# A two-helix minibinder against an actinomycete carrier domain-containing protein

Target (carrier domain-containing protein from Actinomycetes, possibly a single domain of it): MVPSAFVVLDELPLTANGKLDRRALPAPAAGTAGTEYMAPETDTERVLVAIWSEVLGAERVGTTDGYFELGGDSVQSLLISSQATALFDVAVSPREVMTARTVAGLAELVENKILSEVELAEFDDRSNDDRSRRPR

Starting minibinder, 68 residues: HSAARRRRYRRRARELRRELERLQSELENFLENGGAGNEEELRELMIAYLKEYIKYKVFERAIKKLDQ

The two are predicted to dock like this:
């Protein structure tokens, strides 16, 4: 009866009314300074940690942990990029997952792509559809 | 430049918030009906909410950066 889909949402402190509890995950100030485990600080990072944990089979993914150190390979980068593309509605490639190397790096790339959506729409006011960016 | 960008981000954030409110109502209705659908339908609703929520937070943070 327990839905497996709830795994991703279980990583986020969401309320029943759909608002993220903004006090649930304060920025860690404790002795995580620099080298071992860095907890996710943004909701983008929390989602990516959940995706990486599921695909890589890792119990805990810090945002600065290396993709290859966690056992990531090119096949798993395909799975991660597919889930990220579907979830964030921006194109994420397996190469981008591997070259970002960390959740923090991939989150930055994803967020920049999300923001670019509205900038691109301003550039091409004829179309609400990004698919029109390839003219003849 | 930055004023136009901040205005576009704010408009998008308002759209996303309205969509979140709509999705929250759908989720509440689904749960009130005892999950008349199935676990897949619940999962799909929760993921749809998460997708809009993340985008909203990205724009919210970007707006705060522009307001500095």
């Amino acid at each position: 009866m327990v839905p497996s889909a709830f795994v991703v949402l279980d990583e986020l402190p969401l309320t029943a009314n759909g608002k993220l509890d903004r006090r649930a995950l304060p920025a860690p100030a404790a002795g995580t300074a620099g080298t071992e485990y860095m907890a996710p600080e943004t909701d983008t990072e929390r989602v990516l940690v959940a995706i990486w944990s599921e695909v890589l089979g890792a119990e805990r993914v810090g945002t600065t942990d290396g993709y290859f150190e966690l056992g990531g390979d090119s096949v798993q980068s395909l799975l991660i990029s597919s889930q990220a593309t579907a979830l964030f509605d921006v194109a994420v490639s397996p190469r981008e997952v591997m070259t970002a190397r960390t959740v923090a790096g991939l989150a930055e790339l994803v967020e920049n792509k999300i923001l670019s959506e509205v900038e691109l729409a301003e550039f091409d006011d004829r179309s609400n559809d990004d698919r029109s960016r390839r003219p003849r | 430049h930055s004023a136009a960008r901040r205005r576009r981000y704010r408009r998008r954030a308002r759209e996303l918030r309205r969509e979140l409110e709509r999705l929250q109502s759908e989720l509440e209705n689904f749960l009130e009906n005892g999950g008349a659908g199935n676990e897949e339908e619940l999962r799909e609703l929760m993921i749809a909410y998460l997708k809009e929520y993340i985008k909203y937070k990205v724009f919210e943070r970007a707006i705060k950066k522009l307001d500095q």

## The site

The site was mostly helical. One target helix offered nonpolar I114, L115 and V118 among acidic E111, E117, E119 and E122. Beside it lay A86 to D89, then T42, D43 and V47, and the loop residue L9. Binder helix 1 met the acidic helix through R5, R8, Y9 and R12, while helix 2 ran across the site from L50 to A62.

All structures here were computed, and every statement about binding came from a predicted score for the interface rather than a measurement. In each round a script made substitutions in the binder's baseline, the best design up to that point.

## The middle of helix 2 and its surroundings

Round 1 tested Y49F, at a tyrosine with no steady target contact. Predicted binding was unchanged, and the baseline stayed. F49 only grazed target L14, so the missing hydroxyl probably had little to do at the interface.

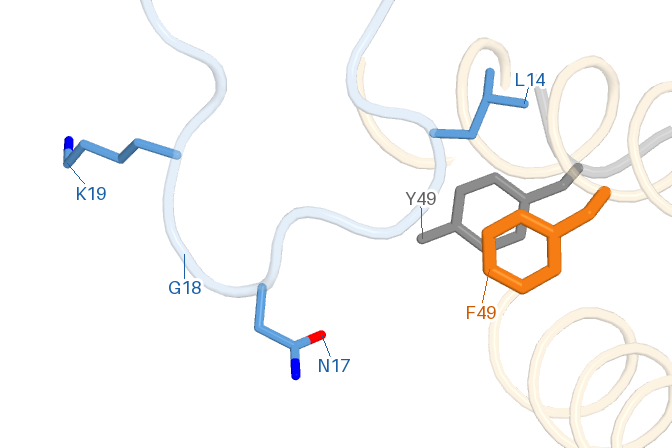
Y49F near target L14, N17, G18 and K19, with the old side chain gray, the new one orange and target residues blue. Here and below, any dashes link polar atoms that lie close in one sampled model; the text goes by what most predictions agree on, which may be fewer bonds.

In round 2, L50M replaced a leucine that packed against target L9. The variant was level with the baseline by the score and was not kept. M50 found no steady partner, the pose shifted, and binder Y9, Y53 and I54 lost their packing on target V118, D43 and V47, respectively. The contacts did not explain why these losses cost so little.

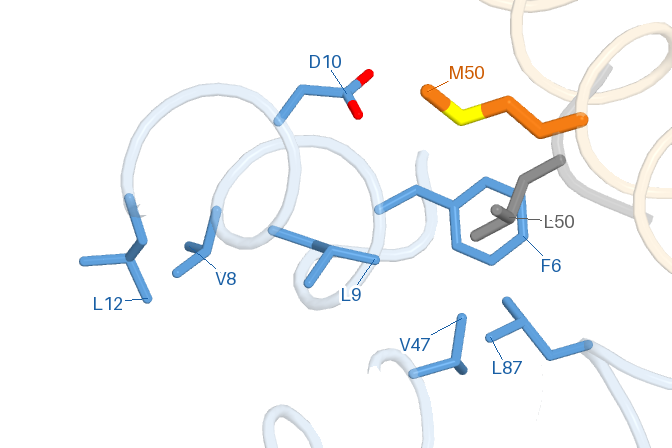
L50M with target L9, V47 and L87 among its neighbors.

Round 3 combined E28D/K51Q. E28 had no steady contact, whereas K51 hydrogen-bonded to the backbone of target A86, packed on L87 and formed a salt bridge with D89. Predicted binding improved, and this became the baseline. Q51 kept the backbone hydrogen bond, and D28 remained free. In the shifted pose, binder K55 gained target I114 and binder Y53 left target D43. A neutral hydrogen-bond donor may have been enough at 51, although the gain could not be assigned to either substitution.

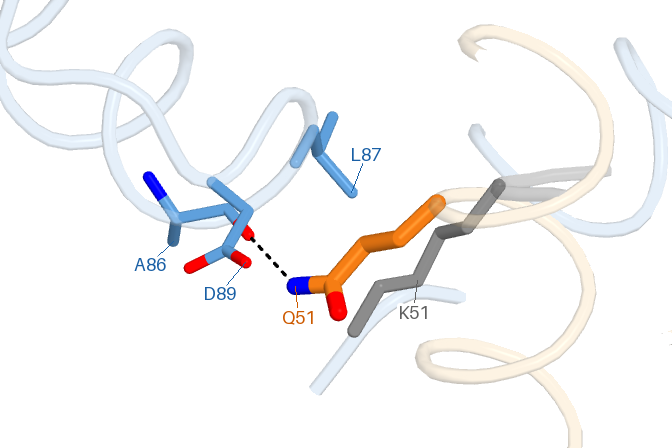
K51Q beside target A86, L87 and D89.

Round 4 tried R43E/K57L, where R43 had no steady partner and K57 brushed target D43. Predicted binding was sharply reduced, and the pair was dropped. The pose shifted, with L57 against target D43 and binder E43 making no steady contact. Both substitutions removed positive charge, which plausibly suited this acidic target poorly.

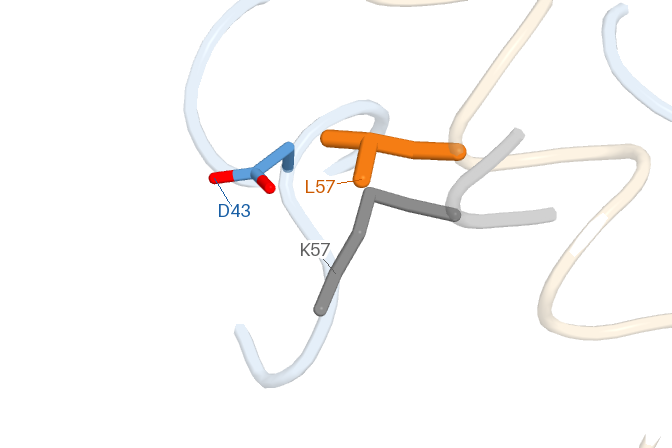
K57L next to target D43.

M46K, in round 5, changed a methionine without a steady target contact. It proved superior by the score, making E28D/M46K/K51Q the baseline. K46 had no steady partner either, but the pose shifted: binder R8 gained a salt bridge to target E119, and binder Y53 returned to target D43. The effect was probably indirect, perhaps a longer-range attraction to acidic residues such as nearby target E11.

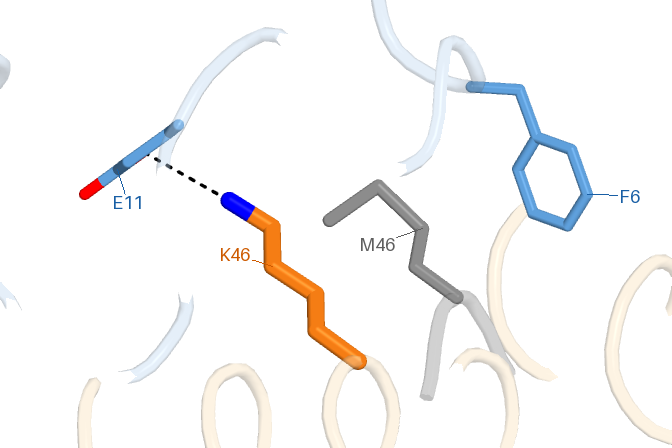
M46K near target F6 and E11.

## The rim of the interface

Round 6 paired R12K/R43L. R12 formed a salt bridge with target E117 and packed on V118, while R43 had no steady contact. Predicted binding held steady, so the baseline stood. K12 kept V118 but lost the salt bridge, and L43 packed on target F6. Either both changes were minor or they offset each other.

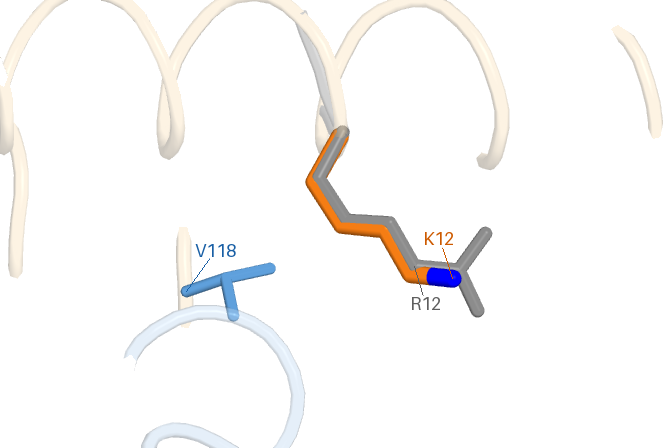
R12K beside target V118, with the old binder laid onto the new pose.

Round 7 made I47L, at an isoleucine resting on target L87. There was no real change in predicted binding, and it was not adopted. L47 reached target M1 and L9 as well as L87, and binder Q24, R43 and Y49 picked up target N17, D10 and G18, respectively. Binder R8 lost its bridge to target E119, and binder L50 left target V47. The new contacts may simply have replaced the old.

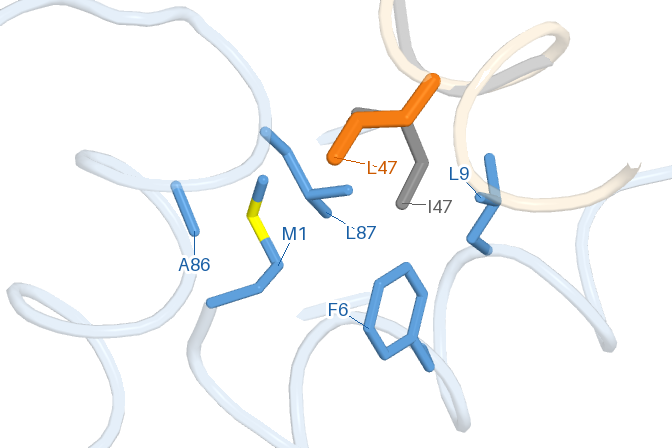
I47L among target M1, L9 and L87, with the old binder laid onto the new pose.

In round 8, H1S altered the binder's first residue, in a loop with no steady target contact. Predicted binding was unaffected and the baseline remained. S1 was equally detached, probably too distant to matter.

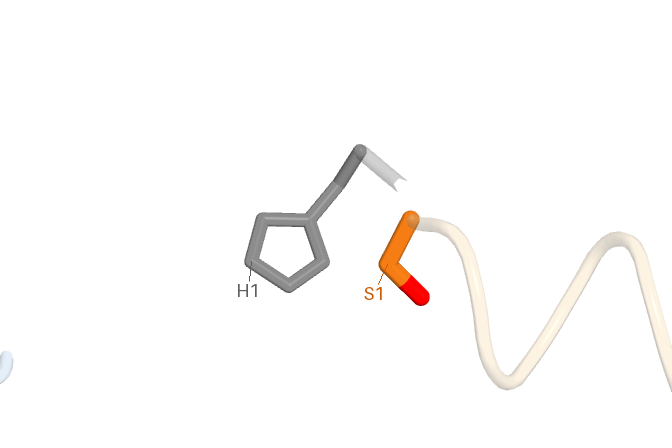
H1S, with no target residue close enough to be drawn.

## The polar contacts

Round 9 introduced R18W/R61Y. R18 had no steady contact, while R61 packed on target T42 and formed a salt bridge with E111. The pair was far inferior by the score and was discarded. The binder adopted a different pose, with Y61 on target L87 and W18 unengaged. Tyrosine could not supply the charge that paired with E111, a likely cause, though R18W may have contributed.

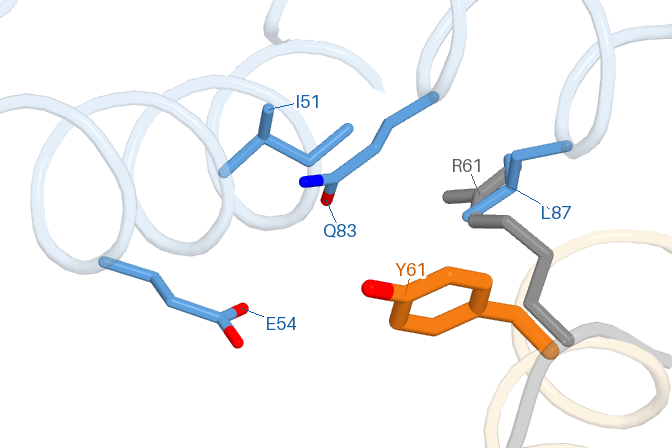
R61Y near target I51, E54, Q83 and L87, with the old binder laid onto the new pose.

Round 10 tested R8K/Q51Y. R8 packed on target V118 and E122 and bridged to E119; Q51 hydrogen-bonded to the target A86 backbone and touched D89. Predicted binding fell steeply, leaving the baseline in place. K8 moved its salt bridge to E122 and lost V118. Y51 packed on target L87, F88 and D89 and hydrogen-bonded to D89, but gave up the backbone bond that both lysine and glutamine had made. The pose shifted, moving binder L50 from target V47 to L9. The ring may have been too bulky, but its effect was not separated from that of R8K.

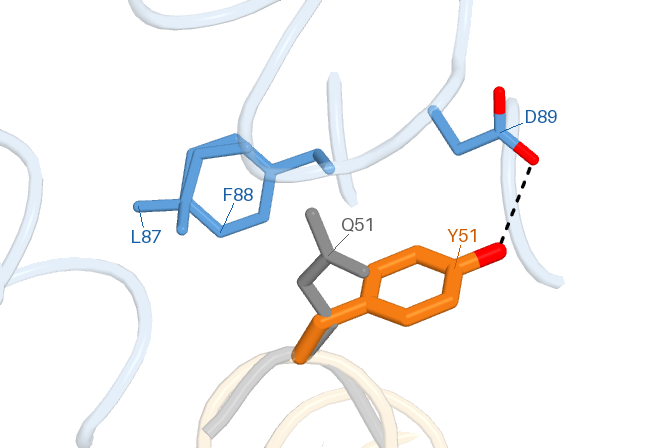
Q51Y against target L87, F88 and D89, with the old binder laid onto the new pose.

## The periphery of both helices

Round 11 joined A4M/I47L. A4 had no steady contact, and I47 packed on target L87. The score did not distinguish this variant from the baseline, which was retained. M4 stayed free and L47 held L87. Binder Q24 and R43 again reached target N17 and D10, and binder Y49 hydrogen-bonded to the N17 backbone. Contacts along this flank seemed to add little.

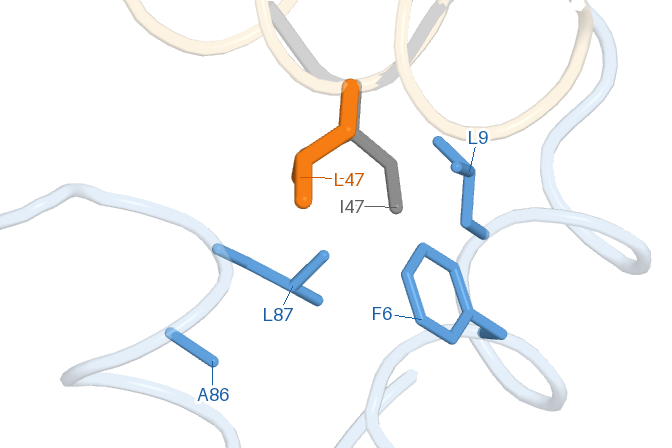
I47L near target F6, L9, A86 and L87, with the old binder laid onto the new pose.

Y49H, in round 12, returned to the tyrosine that lacked a steady partner. Predicted binding stayed where it was, as did the baseline. H49 made no steady contact, and with phenylalanine also tolerated, the choice of ring appeared unimportant.

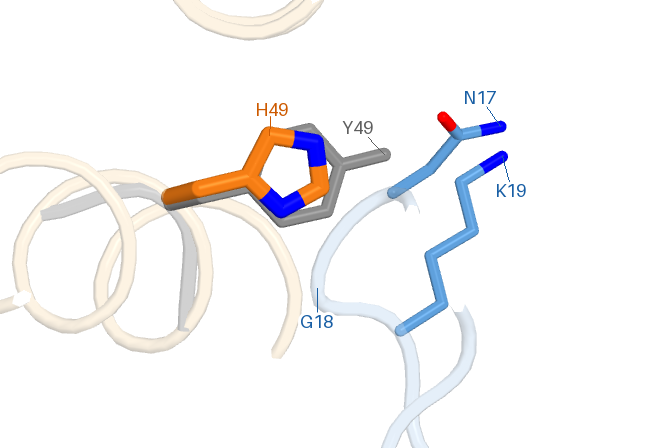
Y49H near target N17, G18 and K19, with the old binder laid onto the new pose.

Round 13 reversed a charge with E32R, at a helix 1 position without steady contact. The result was a tie by the score and was not carried forward. R32 found no partner, and binder Y9 lost target V118. Positive charge this far from the target apparently offered nothing.

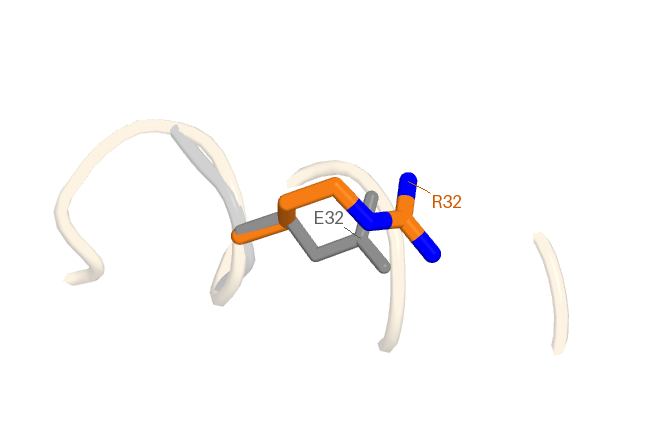
E32R, with the old binder laid onto the new pose and no target residue close enough to be drawn.

In round 14, E15V replaced another glutamate with no steady contact. Predicted binding was essentially the same, and the baseline held. V15 stayed unengaged. Binder R8 lost its bridge to target E119 and binder L50 its packing on target V47, suggesting that neither contact was indispensable.

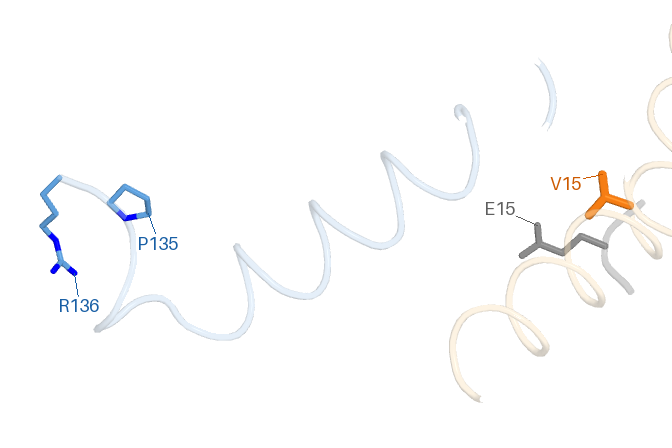
E15V near target P135 and R136.

## The nonpolar face and its flank

Round 15 made Y53A/I54M. Y53 hydrogen-bonded to and packed on target D43, and I54 packed on target D43 and F88. Predicted binding was reduced, so neither was kept. M54 preserved both contacts, but A53 only grazed target L14. As the pose shifted, binder L50 traded target V47 for L9, and binder K55 and K57 packed on target D89 and D43, respectively. Losing the tyrosine's ring and hydroxyl was a plausible cause, though it was not tested alone.

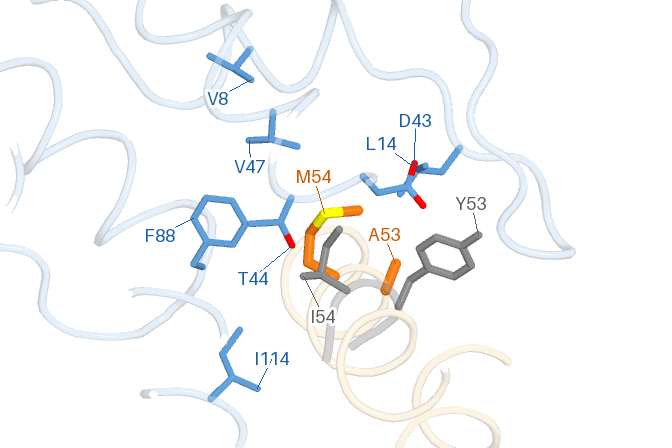
Y53A/I54M with target L14, D43, V47 and F88 among the surrounding residues.

Round 16 tried Y9F, at a tyrosine packed on target L115 and V118. It left predicted binding unchanged and did not replace the baseline. F9 kept L115 but not V118, and binder Y49 gained target G18. The hydroxyl appeared dispensable.

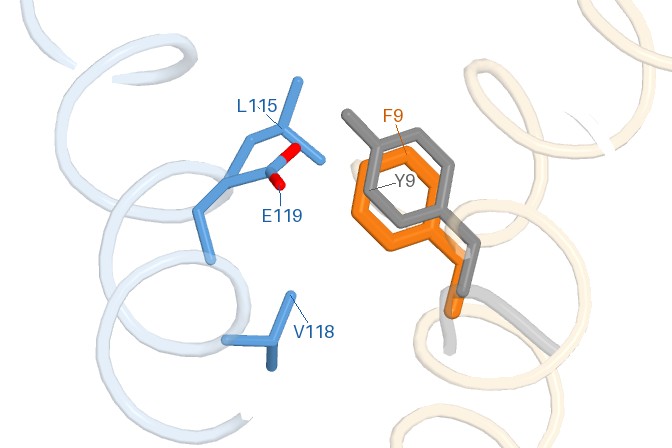
Y9F beside target L115, V118 and E119.

Round 17 combined L50F/K55L. L50 packed on target V47; K55 bridged to target D89 and E117 and packed on I114. By the score the variant was much inferior, and it was set aside. F50 touched target L9, L12, L14, L20 and V47, while L55 kept only I114. The pose shifted, parting binder Y9 from target V118 and binder Q51 from target D89. The lost salt bridges, a ring that displaced the helix, or both could have been responsible.

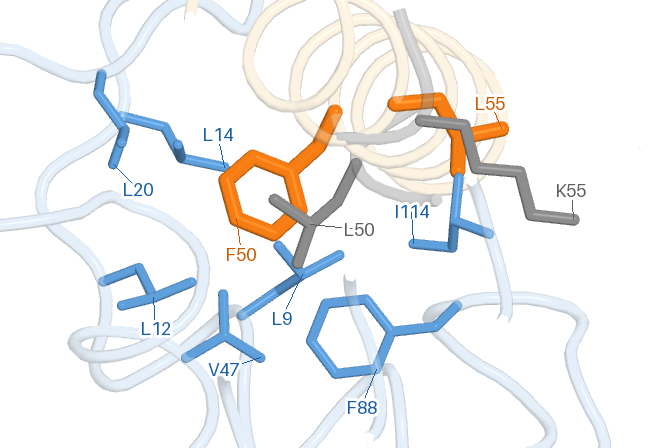
L50F/K55L among target L9, L12, L14, L20, V47, F88 and I114.

R43F, in round 18, replaced an arginine with no steady partner. Predicted binding did not move appreciably, and the baseline was kept. F43 made no steady contact, and binder L50 left target V47. Charge at 43 therefore seemed optional. This hinted that the round 4 loss came from K57L or from the acidic side chain placed at 43.

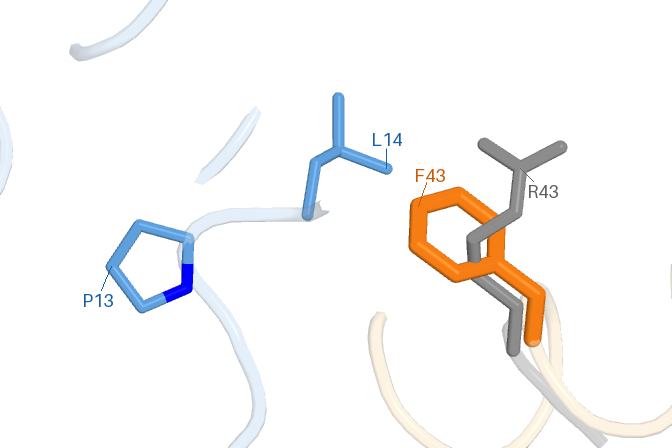
R43F near target P13 and L14.

Round 19 tested K46Y, at a lysine with no steady contact. The variant was inferior by the score and was not taken up. Y46 barely reached target F6 and E11, the pose shifted, and binder L50 lost target V47. Lysine had now outperformed both methionine and tyrosine, consistent with a benefit from positive charge here.

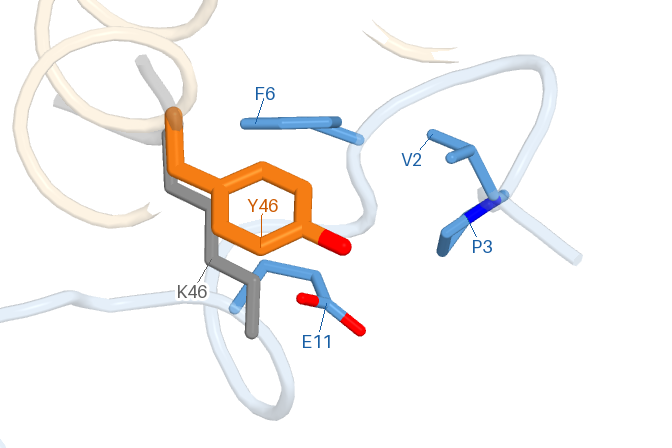
K46Y near target V2, P3, F6 and E11.

## What the target wanted

The best design was the round 5 baseline, E28D/M46K/K51Q. Its modelled interface was confident, and its predicted binding was greatly improved over the start.

Final sequence: HSAARRRRYRRRARELRRELERLQSELDNFLENGGAGNEEELRELKIAYLQEYIKYKVFERAIKKLDQ

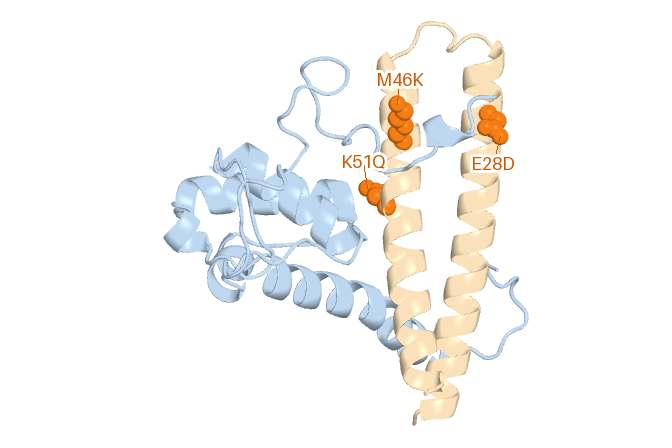
The whole final complex, with the target pale blue, the binder pale orange and the side chains that differ from the start as orange spheres.

The predictions favored a nonpolar center bordered by positive charge. Binder Y9, V58, F59 and A62 covered the target's I114, L115 and V118 patch, while binder I47, L50 and I54 met target L87, V47 and F88. Positions 58, 59 and 62 were never varied, so their role rested on modelled contacts alone.

Around that center, the favored design paired binder R5 and R8 with target E119, R12 with E117, K55 with D89 and E117, and R61 with E111. It also had a modest-sized hydrogen-bond donor at 51 for the target A86 backbone and a tyrosine at 53 for target D43. Lysine at 46 was the only substitution to improve predicted binding on its own. Binder positions 1, 4, 15, 32 and 49 tolerated what was tried.

The predictions argued against replacing the basic residues at 46, 55, 57 or 61 with nonpolar or aromatic ones, shrinking Y53, or placing large rings at 50 or 51. Except at 46, these cautions came from paired substitutions and remained tentative. Extra contacts alone did not improve predicted binding, and the favored design kept its charge pairing and backbone hydrogen bond.